The site on this target, a DUF2000 domain-containing protein from Paenibacillus durus, poses a mixed chemical problem. Its C-terminal stretch offers exposed backbone, hydrophobic side chains and charges of both signs, so a binder must combine nonpolar packing with well-placed polar groups. All structures and outcomes described here are model-based predictions, without experimental testing.

Target sequence: MKVAIVIDKELPIGFAANTAAVLGVSLGNLASEIIGPDVKDADERIHRGITSKSIPILGGTKEQLKIIREKLNGEEFADLIFVDFSQIAQKSLDYATYTHKLQQTPGEDIEYLGCALYGPEKKIKHLTGSIGLLR

Starting sequence of the 73-residue minibinder: SEEEENEILPDGATRKGRRINKKNKKEDMLEFRKQAKKIKDPEAREDFMYGAAQQLKAHYDEDFDDAMAFLSQ

A model of the two together, with the target as the first chain:
Amino acid sequence: MKVAIVIDKELPIGFAANTAAVLGVSLGNLASEIIGPDVKDADERIHRGITSKSIPILGGTKEQLKIIREKLNGEEFADLIFVDFSQIAQKSLDYATYTHKLQQTPGEDIEYLGCALYGPEKKIKHLTGSIGLLR
Amino acid sequence: SEEEENEILPDGATRKGRRINKKNKKEDMLEFRKQAKKIKDPEAREDFMYGAAQQLKAHYDEDFDDAMAFLSQ
């Protein structure tokens, strides 16, 4: 089982970081097995568990993100856990606005800024293997 | 042929995808090395190289120690 996060490589660093953080919050809830146990330091202080899995951050294009998201609708990838983050989500000031705008938008018109994936290594490589690291 | 280029291989990649992956790996490694050279503080440079090597390992299956050696060139 592998994790990958694809981010629109044209995003300014702050927006890219925010997109990755939002995706990570949702992914951690959907696949809590990713999170390791709490850890004590030498002073017996508790540090909350973080990811136990490597998370490569990939720099994709809007077109690559759209292709990935469309493939995720198919049965071939039905065993993947995924989260998307769209331009609509970024531009919405609250969840009610986000919900309403998304309900009015055909799937083919959605522009994605990021996608987080969790699943079998071969399927992650199929979807993301041709995408480079975010730099 | 196009059929051969789109064939899904045992690791889950297509032949085209595998070729692009190899190209991207070289480009990412070279760019990370370039970025590391711009960092003057040796401790900060080591920290950068460590993070970059972890990403190369995670995405490209690059050996961590080999990545560190490459980035220090």

The binder meets the site with an early loop, helices 2 and 3, and the loop after helix 3. Each design is compared with the template, the best sequence up to that point. Residues belong to the binder unless marked as the target's.

## Design 1: positions 44 and 62

With Ala44Leu in helix 3 and Glu62Val in the following loop, computed binding goes up. Neither position touches the target steadily, before or after, so the contacts do not explain the gain. Both replacements enter the template.

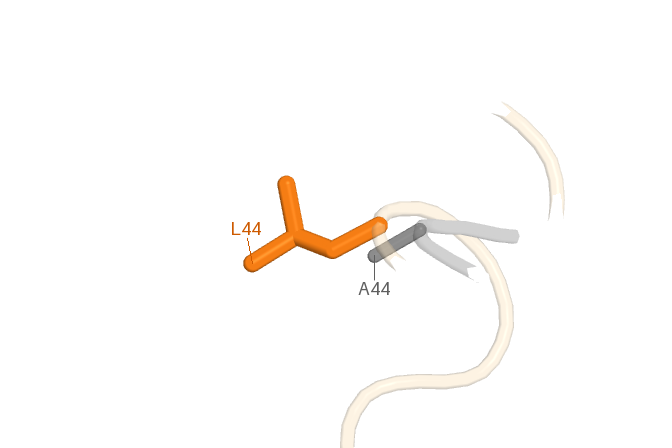
Ala44Leu, with no target residue near enough to draw; close-ups show the old side chain in gray, the new one in orange and target residues in blue. The close-ups each come from a single predicted structure, whose polar contacts are dashed; some don't hold up in repeat predictions, and the text doesn't count them.

## Design 2: positions 31 and 60

Glu31Asn in helix 2 and Tyr60Leu in helix 3 are together predicted to be severely damaging. In the template, Glu31 lies against target Arg135 and Tyr60 against target Leu133. The variant cannot be placed on the target with confidence, and the loss cannot be assigned to either replacement.

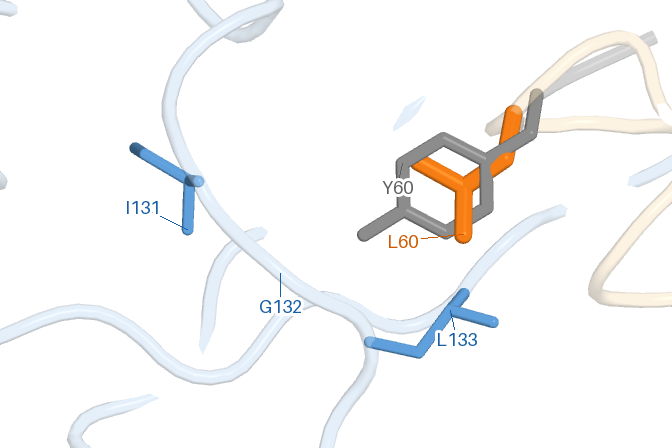
Tyr60Leu with target Ile131, Gly132 and Leu133.

## Design 3: positions 10 and 60

Pro10Tyr in the early loop, combined with Tyr60His, is expected to reduce affinity. His60 still meets target Leu133, but where the Pro10 backbone hydrogen-bonds to target Lys122, Tyr10 only grazes target Lys125, His126 and Ser130.

The binder shifts, gaining packing between Asp28 and target Leu133. However, Ile8 and Gly12 lose their hold on target His126, and Asn21 loses its hydrogen bond to the backbone of target Gly129. Release of the early loop may account for the decline.

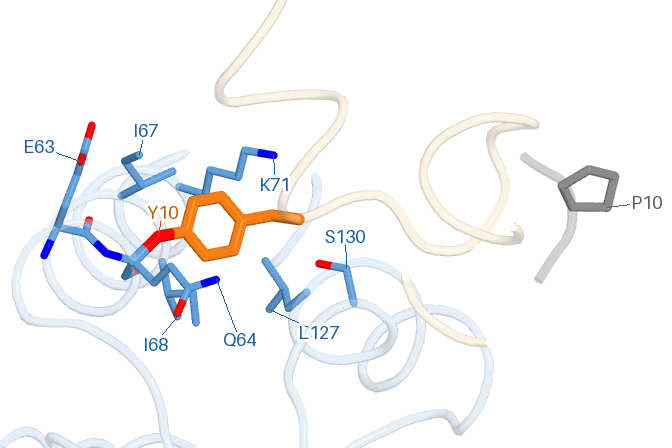
Pro10Tyr, with the old binder laid onto the new pose, near target Glu63, Gln64, Ile67, Ile68, Lys71, Leu127 and Ser130.

## Design 4: positions 58 and 61

The predicted effect of Ala58Ile in helix 3 with Asp61Glu in the following loop is negative. Ala58 rests on target Pro56, and the bulkier isoleucine also reaches target Ser54 and Ile55, while Gln55 loses its packing on that proline. Glu61, like the aspartate, forms a salt bridge with target Lys125 close to the like-charged target Glu121. Crowding is a possible cause, though neither replacement is isolated.

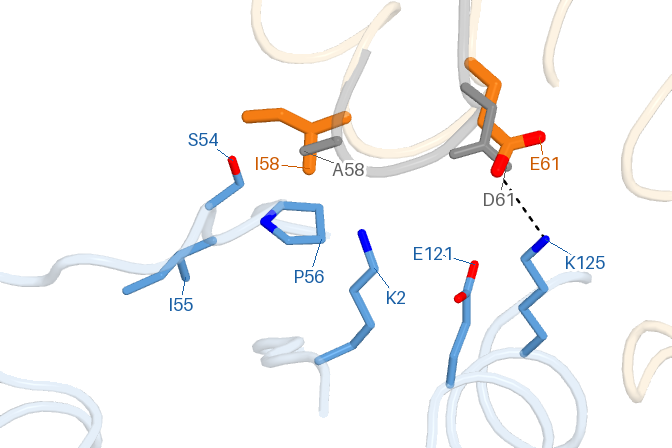
Ala58Ile and Asp61Glu with target Lys2, Ser54, Ile55, Pro56, Glu121 and Lys125.

## Design 5: positions 11 and 60

A binder carrying Asp11Gly in the early loop and Tyr60Phe is far less likely to bind, by the model. No reliable binding arrangement emerges. Asp11 only brushes target Lys122 and Lys125 in the template, but glycine could loosen the loop. Phenylalanine keeps the ring that meets target Leu133 and removes only the hydroxyl. Either change could be responsible.

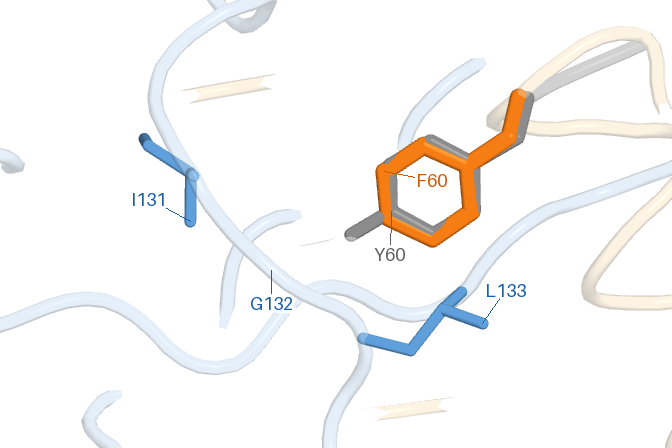
Tyr60Phe beside target Ile131, Gly132 and Leu133.

## Design 6: positions 27 and 61

Glu27Pro in helix 2 and Asp61Asn send computed binding sharply down, leaving the binder's placement uncertain. Glu27 has only marginal contact with target Arg135, but proline may disrupt the helix just before Asp28, which pairs with that arginine. Asparagine, meanwhile, lacks the charge needed for the salt bridge to target Lys125.

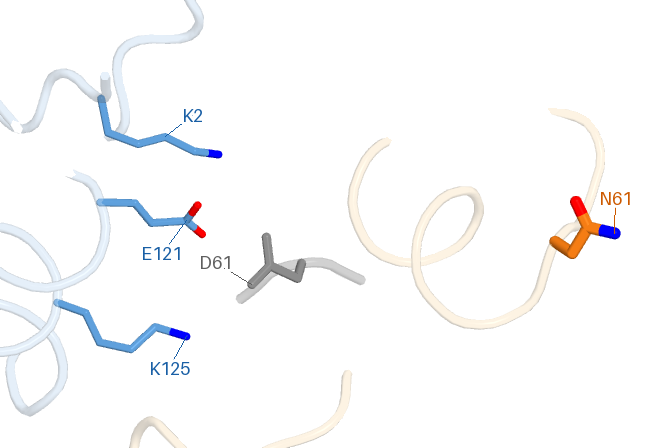
Asp61Asn, with the variant laid onto the earlier design's pose, near target Lys2, Glu121 and Lys125.

## Design 7: position 13

Ala13Met, in the early loop, is predicted to be advantageous. Alanine packs against target Lys125, and methionine keeps that contact while extending to target Gly129. Its flexible, nonpolar chain probably covers surface left open by the glycine's lack of a side chain. Met13 joins the template.

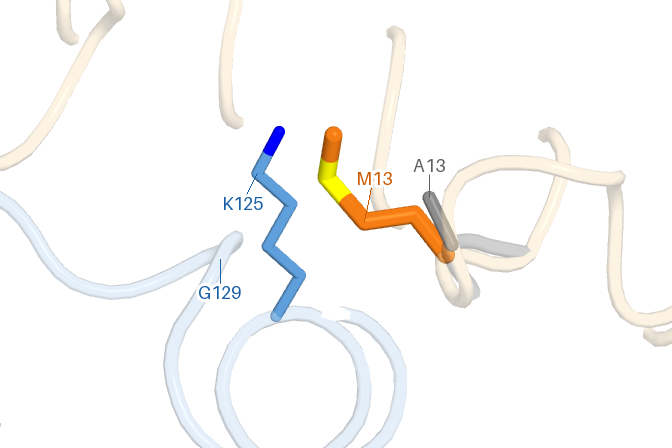
Ala13Met with target Lys125 and Gly129.

## Design 8: position 17

Gly17Glu in helix 2 leaves computed binding essentially unchanged. Glycine skims target Gly129 and Ser130, whereas glutamate rests against the serine and hydrogen-bonds to target His126. The cost of ordering and desolvating a long, charged side chain may offset these contacts. The template keeps glycine.

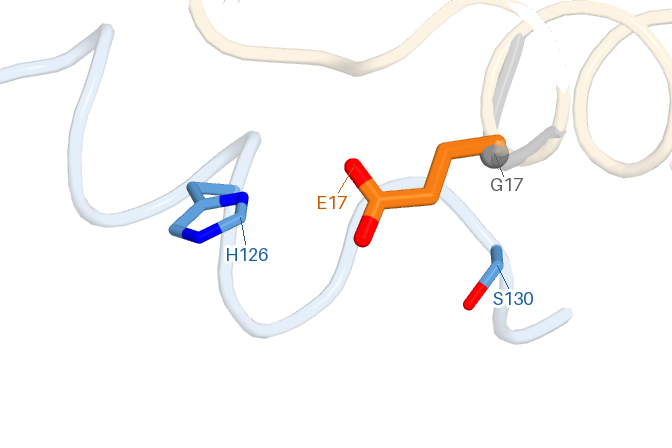
Gly17Glu with target His126 and Ser130.

## Design 9: position 27

Glu27Gln is predicted to be tolerated, without benefit, and is not adopted. Both side chains make only glancing contact with target Arg135, suggesting that the charge at this helix 2 position contributes little.

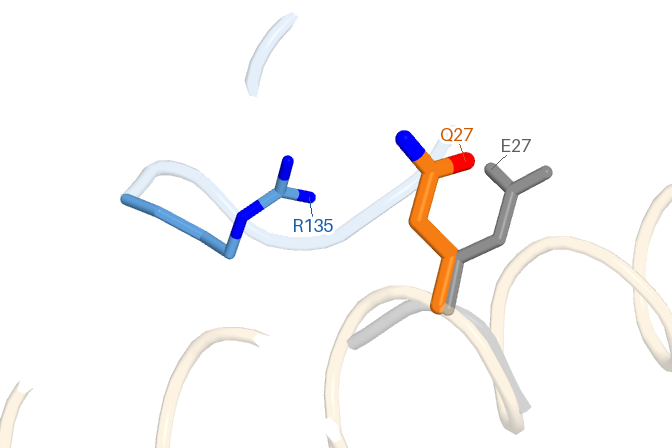
Glu27Gln beside target Arg135.

## Design 10: position 11

The predicted effect of Asp11Glu is neutral. The longer acid remains at the fringe of target Lys122 and Lys125, so the extra reach brings no firm interaction. Asp11 stays in the early loop.

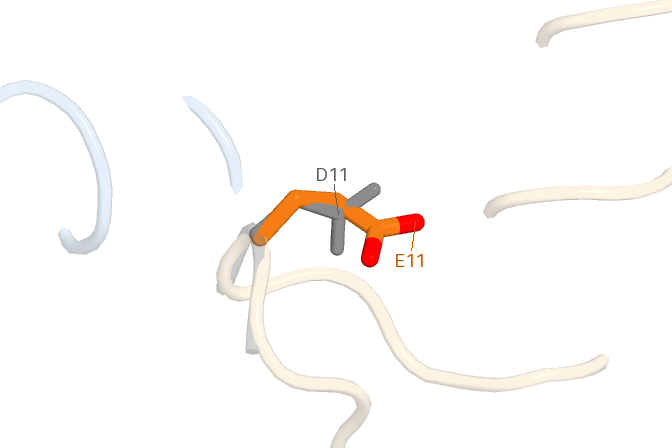
Asp11Glu, with no target residue near enough to draw.

## Design 11: positions 17 and 61

Gly17Ala with Asp61Trp is expected to reduce affinity greatly. Alanine, like glycine, hardly reaches target Gly129 and Ser130. Tryptophan lies against target Glu121 and Lys125 but forfeits the salt bridge. Covering these charges with an uncharged ring seems the likelier source of the loss.

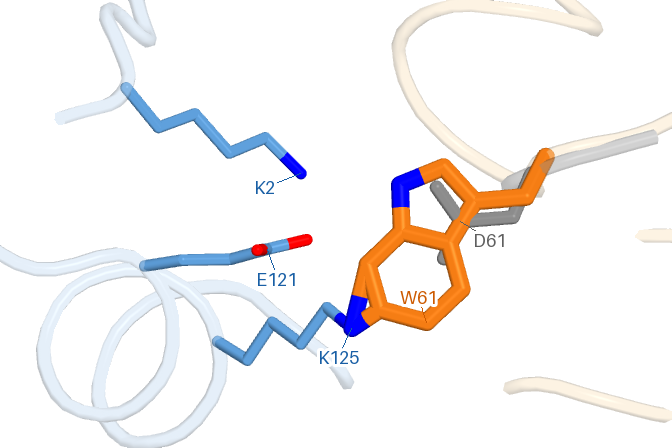
Asp61Trp with target Lys2, Glu121 and Lys125.

## Design 12: positions 58 and 61

Ala58Ile and Asp61Glu, now on the template containing Met13, again bring computed binding down. Isoleucine adds target Ser54 to alanine's contact with target Pro56, Glu61 retains the salt bridge to target Lys125, and Asp28 gains packing on target Arg135. These contacts offer no clear reason for the decline.

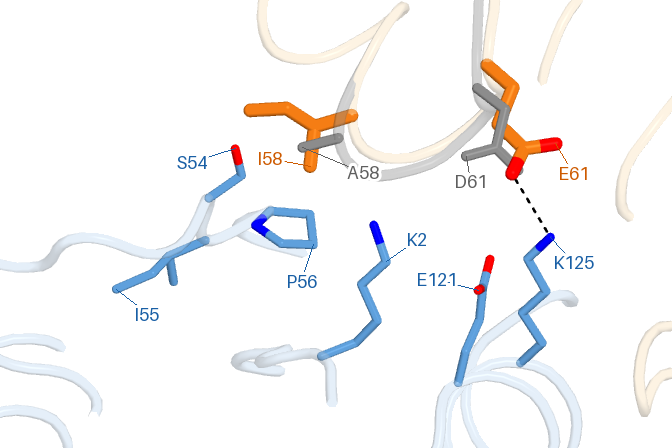
Asp61Glu and Ala58Ile with target Lys2, Ser54, Ile55, Pro56, Glu121 and Lys125.

## Design 13: positions 28 and 61

For Asp28Glu in helix 2 with Asp61Leu, the predicted effect is strongly negative. Glu28 keeps the hydrogen bond to the backbone of target Leu133, but its packing moves from that residue to target Gly132, and the salt bridge to target Arg135 disappears. Leu61 gives up the other salt bridge and scarcely meets target Glu121 or Lys125.

Packing is also lost between Asn24 and target Gly132, Glu31 and target Arg135, and Leu56 and target Leu133. The grip on the target's tail appears broadly loosened.

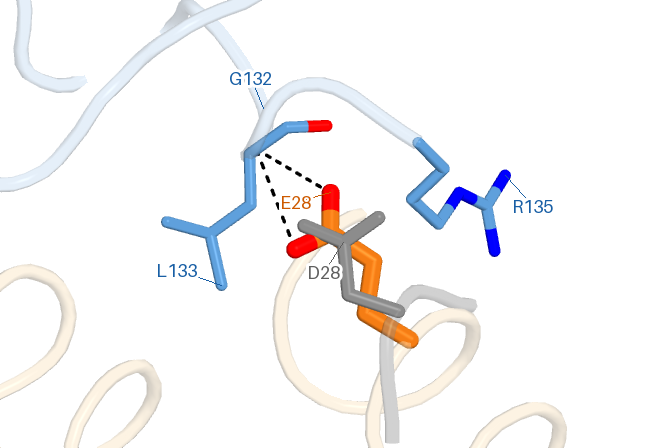
Asp28Glu with target Gly132, Leu133 and Arg135.

## Design 14: positions 24 and 61

Asn24His in helix 2 and Asp61Phe are predicted to be highly damaging as a pair. Histidine preserves asparagine's hydrogen bond to the backbone of target Ser130 and its packing on target Gly132, and adds target Ile131. Phe61 rests on target Glu121 and Lys125 without a salt bridge. Phe32 also parts from target Arg135, and Leu56 from target Leu133. Both the lost charge pair and the added bulk may contribute.

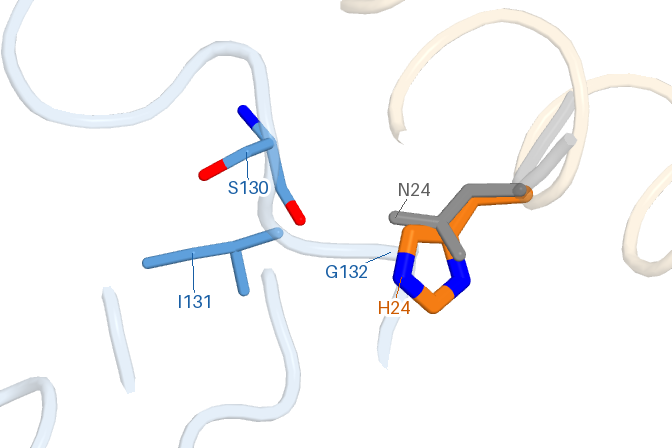
Asn24His with target Ser130, Ile131 and Gly132.

## Design 15: positions 17 and 52

Gly17Asp with Ala52Val in helix 3 is expected to enhance affinity. Aspartate turns glycine's faint contact with target Ser130 into packing, and the backbone of Glu27 gains a hydrogen bond to target Arg135. Position 52 has no stable target contact with either side chain. The shorter acid may fit more cheaply than glutamate, or valine may act within the binder; the design does not separate these possibilities. Both are carried forward.

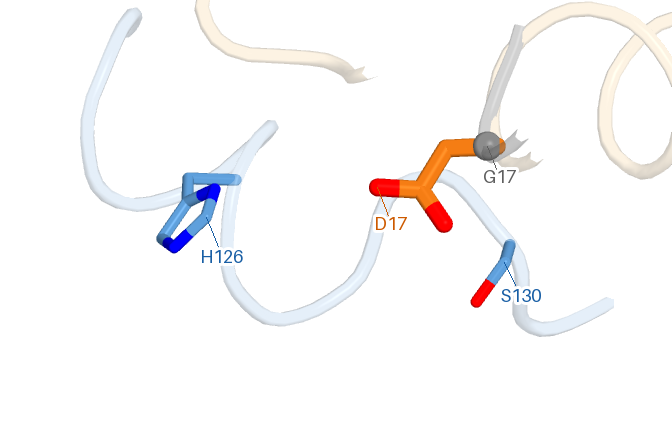
Gly17Asp with target His126 and Ser130.

## Design 16: positions 27 and 28

Glu27Leu and Asp28Glu make the binder less likely to bind, by the model. Position 27 loses its backbone hydrogen bond to target Arg135. Glu28 retains both the hydrogen bond to target Leu133 and the salt bridge to target Arg135, and packs against that arginine and target Gly132. As in design 13, Asn24 loses contact with this glycine, suggesting that the longer acid displaces it.

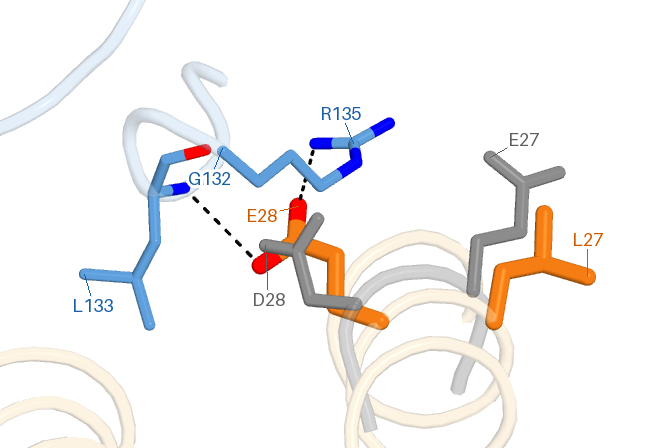
Asp28Glu and Glu27Leu with target Gly132, Leu133 and Arg135.

## Design 17: position 7

Glu7Gln makes no appreciable difference to computed binding. This early-loop position has no persistent target contact as either acid or amide, consistent with its charge mattering little. The template is unchanged.

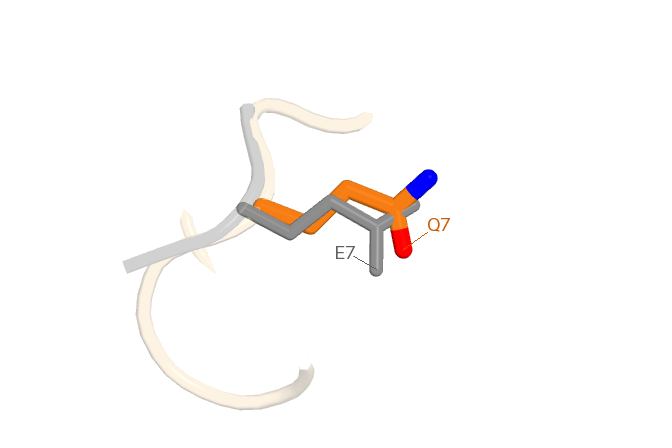
Glu7Gln, with no target residue close enough to show.

## Design 18: positions 31 and 61

With Glu31Lys and Asp61Lys, computed binding goes down. Lys31 still lies against target Arg135 but brings a like charge close to it, and Glu27 loses its backbone hydrogen bond to that arginine. Lys61 exchanges partners, forming a salt bridge with target Glu121 while sitting near the positive target Lys125. Repulsion at either position could explain the decline.

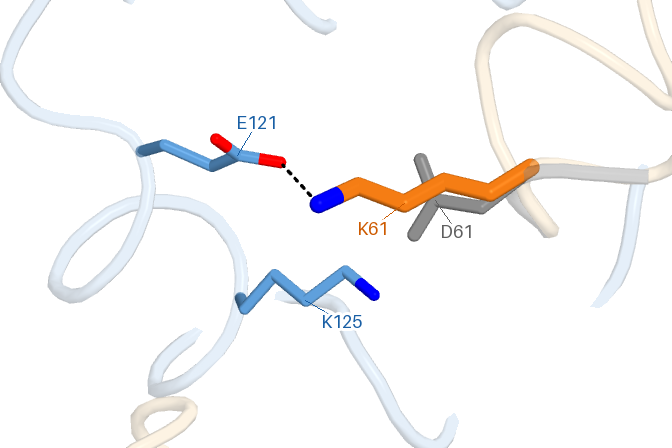
Asp61Lys with target Glu121 and Lys125.

## The resulting binder

Design 15 is the best overall, combining Ala13Met, Gly17Asp, Ala44Leu, Ala52Val and Glu62Val. Its predicted binding is far better than that of the starting sequence, and its interface is modelled with confidence.

Final sequence: SEEEENEILPDGMTRKDRRINKKNKKEDMLEFRKQAKKIKDPELREDFMYGVAQQLKAHYDVDFDDAMAFLSQ

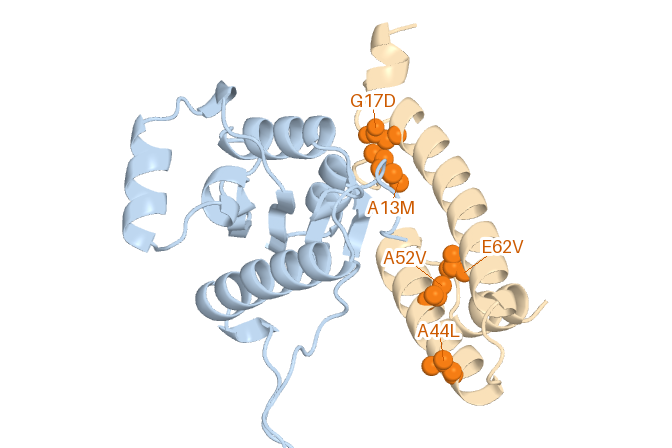
The final complex, with the target in pale blue, the binder in pale orange and side chains that differ from the start as orange spheres.

## What the target asks of a binder

The predictions favor polar side chains that bond to the target's exposed backbone. Asn21, Asn24, Asp28 and His59 engage target Gly129, Ser130, Leu133 and Ile131, respectively, and Gln55 engages target Ile55 and Ile57. Phe32, Leu56 and Tyr60 supply hydrophobic and aromatic packing around target Leu133, while Ile8 and Gly12 hold target His126. A long nonpolar side chain at position 13 is the only gain traced to a single replacement. Aspartate at 17 and larger nonpolar residues at 44, 52 and 62 are favored only as parts of pairs.

The model also favors short acids at 28 and 61, facing target Arg135 and Lys125, along with Glu31 and a small residue at 58. Every design altering these positions or Tyr60 loses computed binding, most heavily at 61 when the new residue is uncharged, although each carries a second replacement. On that qualified evidence, the changes to avoid are removing the charge at 61, lengthening Asp28, enlarging Ala58, replacing Tyr60, placing a positive charge beside target Arg135 and introducing proline into helix 2.